# Mutating a nanobody against a DUF1292 protein

The target is the DUF1292 domain-containing protein of *Metamycoplasma auris*.

Target sequence: MIKETKKNKINIFSAEREIILEDDEKIYSVFEIEENGNIFAVFATHEALIFAQRKEDEIIEIEDEAIIDILFDVLEKFFEENDLVDKEGNIITHNYFNDEAFEETK

Starting nanobody, numbered sequentially along the chain: QVQLQESGGGLVQAGGSLRLSCAASGSYDSILAMGWYRQAPGKEREQVAGITDDGDTKYADSVKGRFTISRDNDTVYLQMNSLKPEDTAVYYCAALVRGGGRFYWLKPYWGQGTQVTVSS

Here is the predicted structure of the unmutated complex.
Amino acid sequence: MIKETKKNKINIFSAEREIILEDDEKIYSVFEIEENGNIFAVFATHEALIFAQRKEDEIIEIEDEAIIDILFDVLEKFFEENDLVDKEGNIITHNYFNDEAFEETK
Amino acid sequence: QVQLQESGGGLVQAGGSLRLSCAASGSYDSILAMGWYRQAPGKEREQVAGITDDGDTKYADSVKGRFTISRDNDTVYLQMNSLKPEDTAVYYCAALVRGGGRFYWLKPYWGQGTQVTVSS
């Protein structure tokens, strides 16, 4: 009977989440999962989400498309419970996704 | 790099119908989903309907049975029947786009909005 299910607010542009790529582009960790000893993650830029593998101190492409599907499922559940906010506290979750892309979590 | 162009809004009497259209153009790999949102003055934006590239649809409870979303390639439509004054809002087209490049990335795009006004 929970009526007030306010989402957790996550300051996405915090220094703890920041990773700087080779071309000086900044990305910010949204969440990570571990699968078979490997770390896979979703990152946010200021404009988009990126799915990637974290290997030691590097970010590399995900080779297994089944992992992409897993990350989509986790991301959908993540946004059911969490919102992303900017440094001013504005909710910016809708800058990164449309609800219809996350098909089935009912 | 992606633009969504909406059309079909306007003024209509309660009980009437409108058909909204939205075409995507620009540079992208694929569009995973398209849909419609609406926002009335003083209210938060809400999802109205969505459709995936596999053809799965979903609807807000308030429009089920009255609105139908459909998709032809990268053009999405919203058939709105039995319109009520409470459907009055700015309607926004939305698309979730898979981009090319080094990583698997996703970006939503939004149209400029089209006004739908339902008079009693």

Every structure and every effect on binding described here comes from computation, not experiment.

## Round 1: Leu106 to Tyr

What would you predict for target engagement when the binder's Leu106 becomes Tyr? Probably much weaker engagement.

In the starting design, this CDR3 leucine forms a backbone-to-backbone hydrogen bond with target Leu49 and rests against target Phe51 and Phe72. With tyrosine, no reliable bound arrangement emerges, which suggests that a large, polar-tipped ring fits this hydrophobic spot poorly. The starting design remains the parent sequence, the best so far and the base for the next mutation.

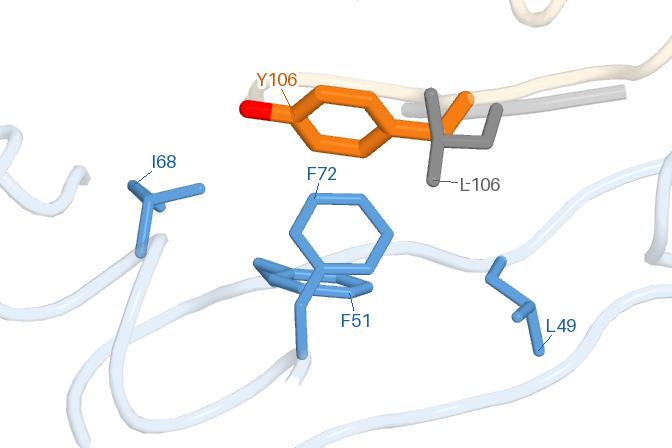
Binder Leu106 to Tyr, with the old side chain gray, the new one orange, and target Leu49, Phe51, Ile68 and Phe72 blue. Throughout, dashed lines are the polar contacts of just the one model drawn; only those that persist from model to model count as bonds in the text.

## Round 2: Thr52 to Ala and Arg102 to His

After Thr52 to Ala and Arg102 to His, how well does this nanobody bind? Probably about as well as before.

Binder position 52, in CDR2, makes no lasting target contact as either threonine or alanine. In CDR3, Arg102 gives up a salt bridge to target Glu22, and histidine only grazes target Glu61. That bridge therefore seems dispensable in this setting. Neither mutation is kept.

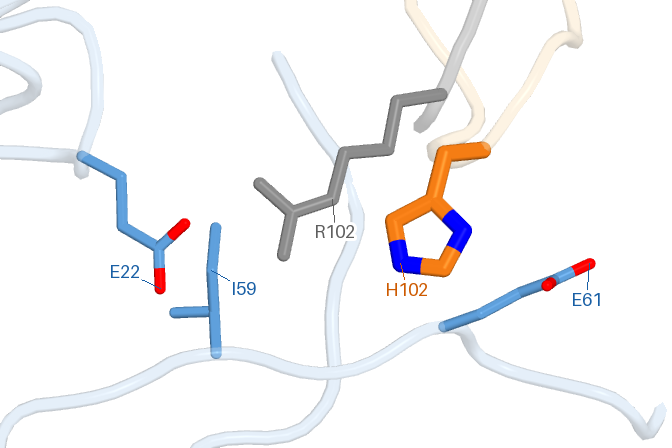
Binder Arg102 to His, with target Glu22, Ile59 and Glu61.

## Round 3: Leu96 to Ser and Arg102 to Tyr

Does the binder with Leu96 to Ser and Arg102 to Tyr retain less computed affinity than the parent sequence? Yes, it is predicted to retain far less.

In the parent's CDR3, the Leu96 backbone hydrogen-bonds to target Asn98, and Arg102 pairs with target Glu22. The variant cannot be placed on the target with confidence. Serine removes hydrophobic bulk and tyrosine removes a positive charge, but this round cannot separate their effects. Both are discarded.

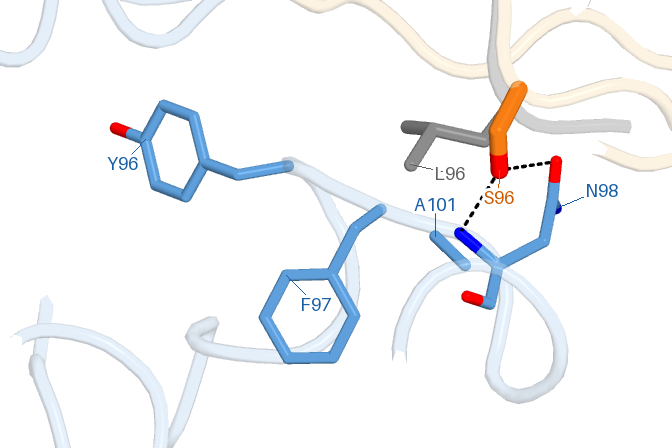
Binder Leu96 to Ser, with target Tyr96, Phe97 and Asn98.

## Round 4: Gly35 to Trp

Is the target predicted to be bound less tightly after the binder's Gly35 becomes Trp? No, it is expected to be held about as tightly.

The CDR1 glycine has no persistent contact, whereas tryptophan reaches target Asn98 and lies against it. There appears to be room for a large ring, but an added contact need not bring a gain. The parent sequence keeps glycine.

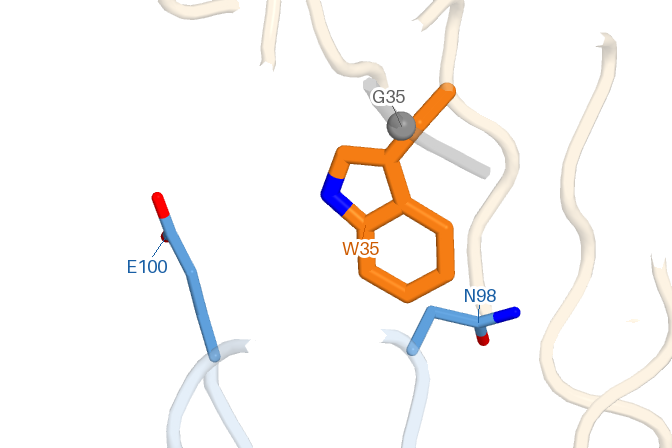
Binder Gly35 to Trp, with target Asn98 and Glu100.

## Round 5: Met34 to Tyr and Tyr104 to Phe

In what direction, if any, would the binder mutations Met34 to Tyr and Tyr104 to Phe move binding? Downward, by prediction.

CDR1 position 34 has no stable contact before or after. In CDR3, Phe104 preserves tyrosine's backbone hydrogen bond with target Phe51 and its packing against target Phe51, Ile68 and Phe72. The contacts do not explain the decline, which could stem from either mutation. The parent sequence stands.

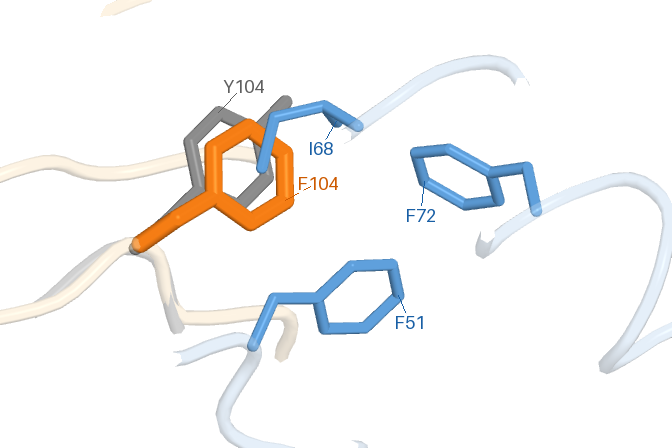
Binder Tyr104 to Phe, with target Phe51, Ile68 and Phe72.

## Round 6: Pro108 to Tyr

What consequence would you predict for target engagement from the binder mutation Pro108 to Tyr? Probably far weaker engagement.

Pro108, in CDR3, nestles against the rings of target Tyr96 and Phe97. The tyrosine variant yields no convincing complex. Proline both restricts the backbone and offers a compact surface that suits aromatic partners, so the mutation may disturb loop shape as well as fit. Proline stays.

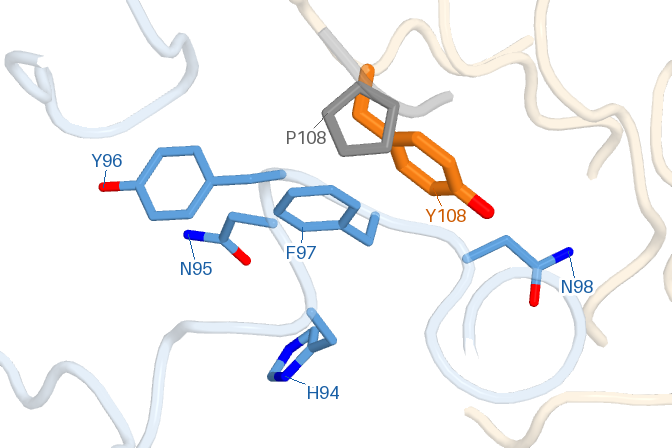
Binder Pro108 to Tyr, with target Asn95, Tyr96, Phe97 and Asn98.

## Round 7: Met34 to Lys and Phe103 to Ile

How well does the nanobody bind after Met34 to Lys and Phe103 to Ile? Probably much less well than before.

Phe103, in CDR3, spreads across target Ile50, Ala52, Ile59, Ile60 and Glu61, while binder Met34 has no steady partner on the target. The variant's placement is uncertain. Isoleucine may cover this largely hydrophobic patch poorly, or lysine may unsettle the nanobody at a position that usually faces inward. Neither is carried forward.

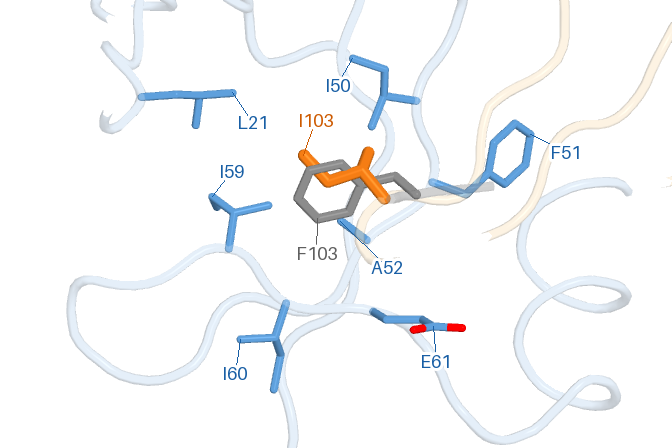
Binder Phe103 to Ile, with target Ile50, Ala52, Ile59, Ile60 and Glu61.

## Round 8: Ile51 to Leu

Is the Ile51 to Leu variant of the binder expected to retain less affinity than the parent sequence? No, its predicted affinity is about the same.

Neither residue at this CDR2 position touches the target consistently. Exchanging similar hydrophobic side chains away from the interface plausibly leaves the binding surface alone. The parent sequence is unchanged.

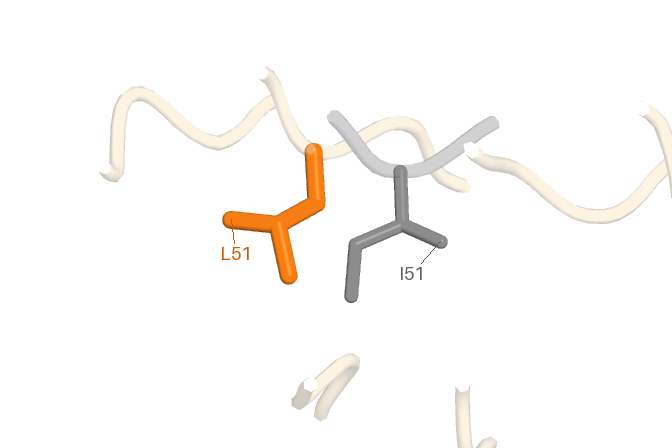
Binder Ile51 to Leu, with no target residue near enough to draw.

## Round 9: Leu32 to Ile

Is the target expected to be held less tightly after the binder mutation Leu32 to Ile? No, about equally tightly in the model.

Both side chains at this CDR1 position lean on target Phe72, which seems to accept either branching pattern. Elsewhere, framework Gln47 gains packing against target Glu100 and a hydrogen bond to its backbone, without evident benefit. Leu32 is retained.

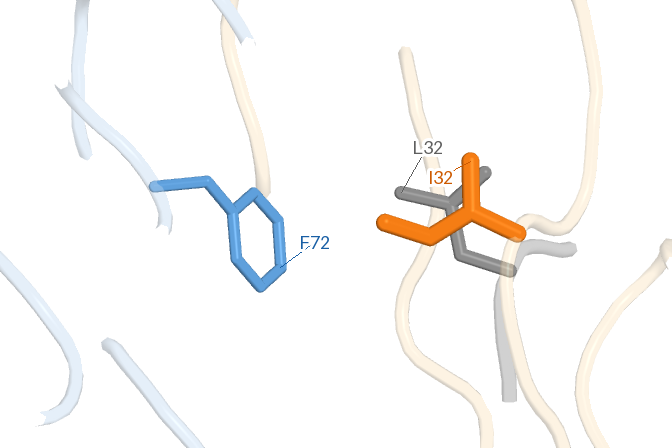
Binder Leu32 to Ile, with target Phe72.

## Round 10: Leu96 to Arg and Trp105 to Tyr

Which way, if at all, would Leu96 to Arg and Trp105 to Tyr in the binder move binding? Sharply downward, according to the prediction.

The parent's Leu96 backbone bonds to target Asn98, and Trp105 covers target Ile50. With both CDR3 mutations, no dependable binding mode is found. Arginine may bring charge where it is poorly accommodated, or the smaller ring may shield Ile50 less well. Both mutations are dropped.

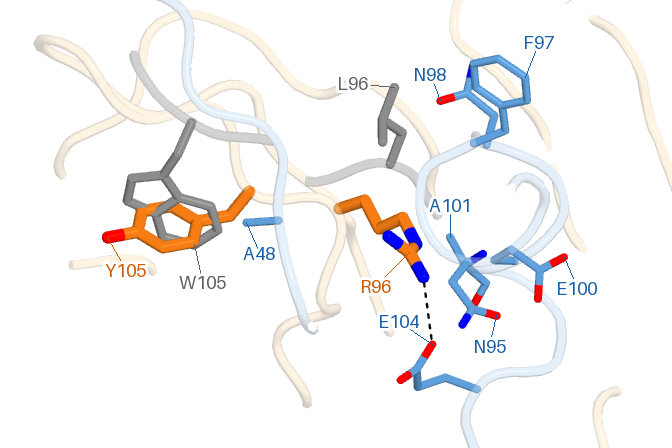
Binder Leu96 to Arg and Trp105 to Tyr, with target Ala48, Phe97, Asn98 and Glu100.

## Round 11: Leu96 to Ile and Arg98 to Val

What do you expect the binder mutations Leu96 to Ile and Arg98 to Val to do to target engagement? They probably strengthen it.

Within CDR3, position 96 trades its backbone hydrogen bond to target Asn98 for packing against that residue. Binder Arg98 has no lasting contact, but Val98 meets target Phe72. A small hydrophobic side chain plausibly suits that ring better than a long charged one, although this round isolates neither mutation. The double variant becomes the parent sequence.

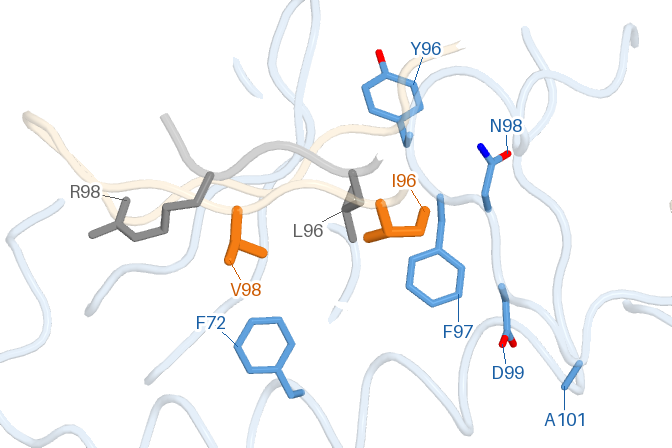
Binder Leu96 to Ile and Arg98 to Val, with target Phe72, Phe97 and Asn98.

## Round 12: Gly35 to His

After Gly35 to His, how well does this nanobody bind? Probably better than before.

Where glycine has no steady contact, the CDR1 histidine only brushes target Asn98, but other contacts shift. Binder Tyr37 gains a hydrogen bond to the backbone of target Asn98, and the backbone of binder Ala95 also bonds to that residue. Binder Ile96, Leu106 and Pro108 lose their packing against target Asn98, Phe51 and Asn95, respectively.

Histidine may help indirectly, by changing how this target loop is seated. The bulkier tryptophan brings no predicted gain in round 4, though on a different parent. His35 joins the parent sequence.

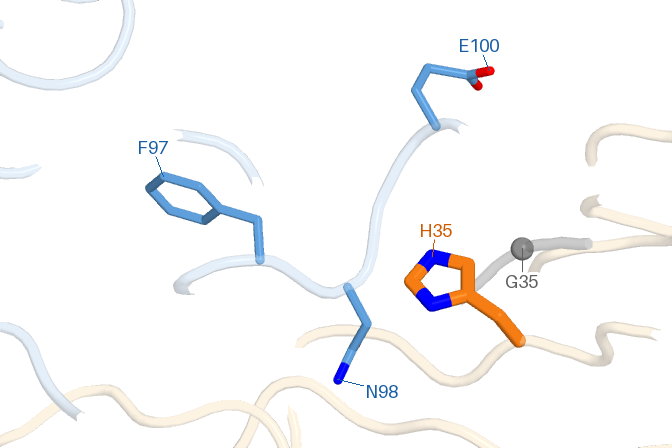
Binder Gly35 to His, with target Phe97, Asn98 and Glu100.

## Round 13: Ile96 to Trp and Tyr109 to Trp

Does a binder carrying Ile96 to Trp and Tyr109 to Trp hold less modelled affinity than the parent sequence? Yes, far less is predicted.

In the parent's CDR3, Ile96 touches target Phe97 and the Tyr109 backbone hydrogen-bonds to target Asn98. The variant has no trustworthy docked position. Extra bulk at either site could crowd this target loop, and neither tryptophan is adopted.

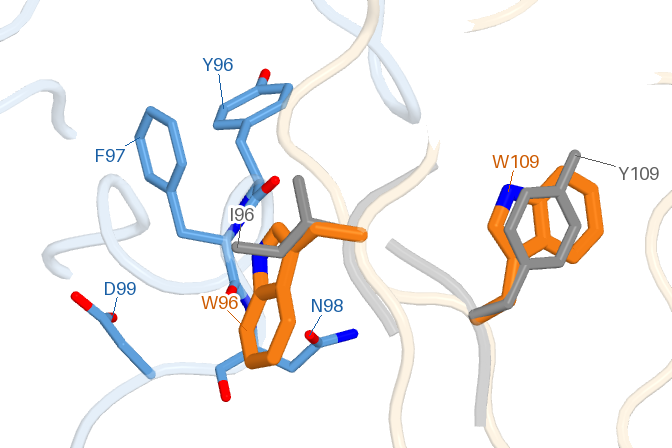
Binder Ile96 to Trp and Tyr109 to Trp, overlaid on the parent's pose, with target Tyr96, Phe97, Asn98 and Asp99.

## Round 14: Arg102 to Tyr

Is the target predicted to be bound less tightly once the binder's Arg102 becomes Tyr? Yes, it is expected to be held much less tightly.

In this parent, the CDR3 arginine lies against target Leu21 and forms salt bridges with target Glu22 and Asp23. Tyrosine alone is enough to leave the complex without a reliable arrangement. Lost charge may contribute, but histidine is tolerated in round 2, so tyrosine's larger ring or this parent's different contacts may also matter. Arg102 stays.

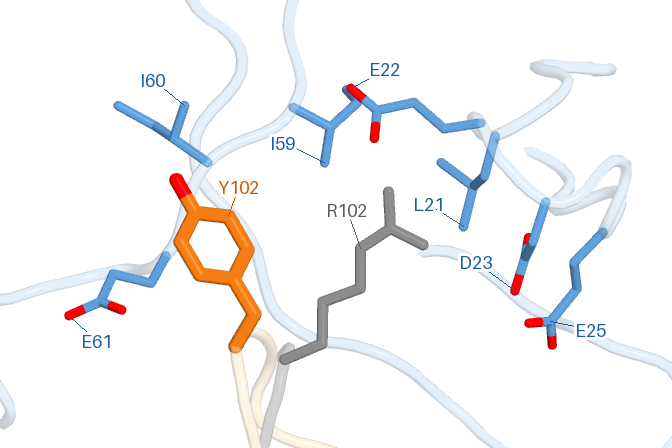
Binder Arg102 to Tyr, with target Leu21, Glu22 and Asp23.

## Round 15: Ile96 to Leu

In what direction, if any, would the binder mutation Ile96 to Leu move binding? Upward, in the prediction.

The restored CDR3 leucine contacts target Phe97 as isoleucine does, and binder Pro108 now gains contact with that ring too. Leucine branches farther from the backbone, which may let these residues fit together more closely. This also suggests that Val98 drives the gain in round 11, although His35 has arrived since. Leu96 enters the parent sequence.

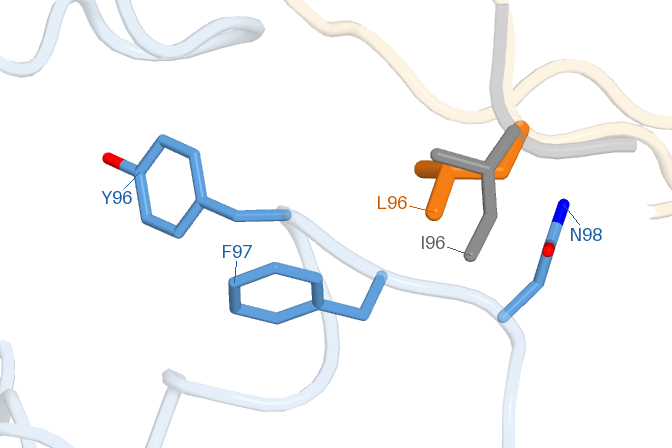
Binder Ile96 to Leu, with target Tyr96, Phe97 and Asn98.

## Round 16: Leu106 to Val

What would you predict for target engagement after the binder mutation Leu106 to Val? Probably weaker engagement.

Valine keeps the CDR3 backbone hydrogen bond with target Leu49 and the contact with target Phe72, but it packs against target Phe51 in place of Leu49 and Phe97. Binder Leu32 also loses target Phe72, and binder Arg102 loses its bridge to target Asp23. Together with the tyrosine result, this suggests a site that fits leucine's intermediate size. Leu106 is kept.

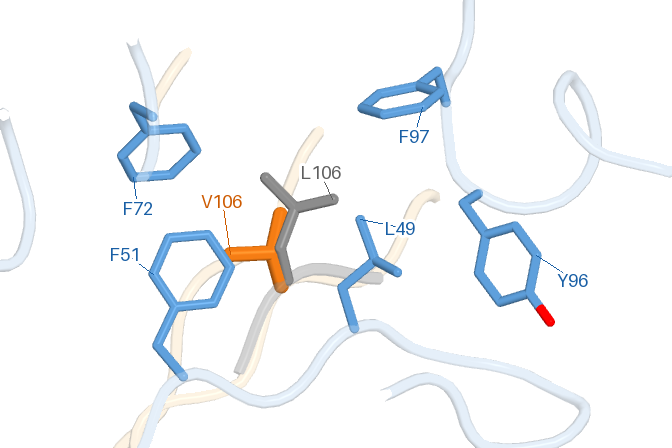
Binder Leu106 to Val, with target Leu49, Phe51, Phe72 and Phe97.

## The final design and what the target wants

The best design is the parent sequence from round 15. It differs from the start by Gly35 to His and Arg98 to Val, and it is predicted to bind far better, with a confidently modelled interface.

Final sequence: QVQLQESGGGLVQAGGSLRLSCAASGSYDSILAMHWYRQAPGKEREQVAGITDDGDTKYADSVKGRFTISRDNDTVYLQMNSLKPEDTAVYYCAALVVGGGRFYWLKPYWGQGTQVTVSS

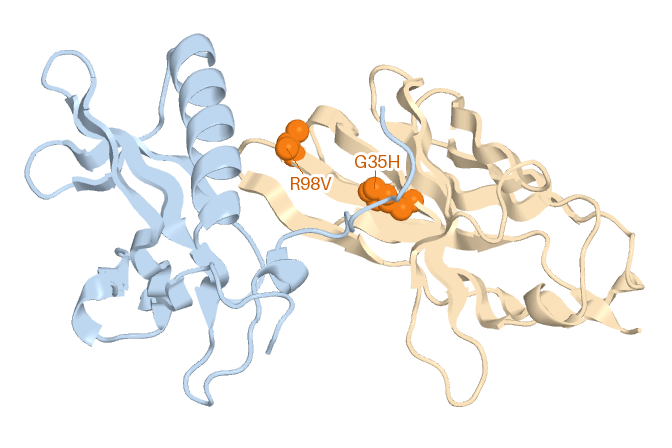
The whole final complex, with the target pale blue, the binder pale orange, and the changed side chains, His35 and Val98, as orange spheres.

The predictions favor an interface carried mainly by CDR3. Binder Tyr104 and Leu106 pair their backbones with the target strand at Phe51 and Leu49. Their side chains gather around target Phe72 with binder Leu32 and Val98, so hydrophobic surface suits this region. Binder Phe103 supplies a broad ring for target Ile50, Ala52, Ile59 and Ile60, while the positively charged Arg102 and Lys107 meet target Asp23 and Glu47.

Against the target stretch containing Tyr96, Phe97 and Asn98, the predictions favor leucine at binder position 96, proline at 108 and histidine at 35. Binder Tyr37 and the backbones of Ala95 and Tyr109 hold target Asn98 through hydrogen bonds.

The predictions argue against tyrosine at binder positions 102, 106 and 108, and against valine at 106. Serine, arginine or tryptophan at 96, and the mutations tried at 34, 103, 104, 105 and 109, also call for caution, although each is tested only as part of a pair.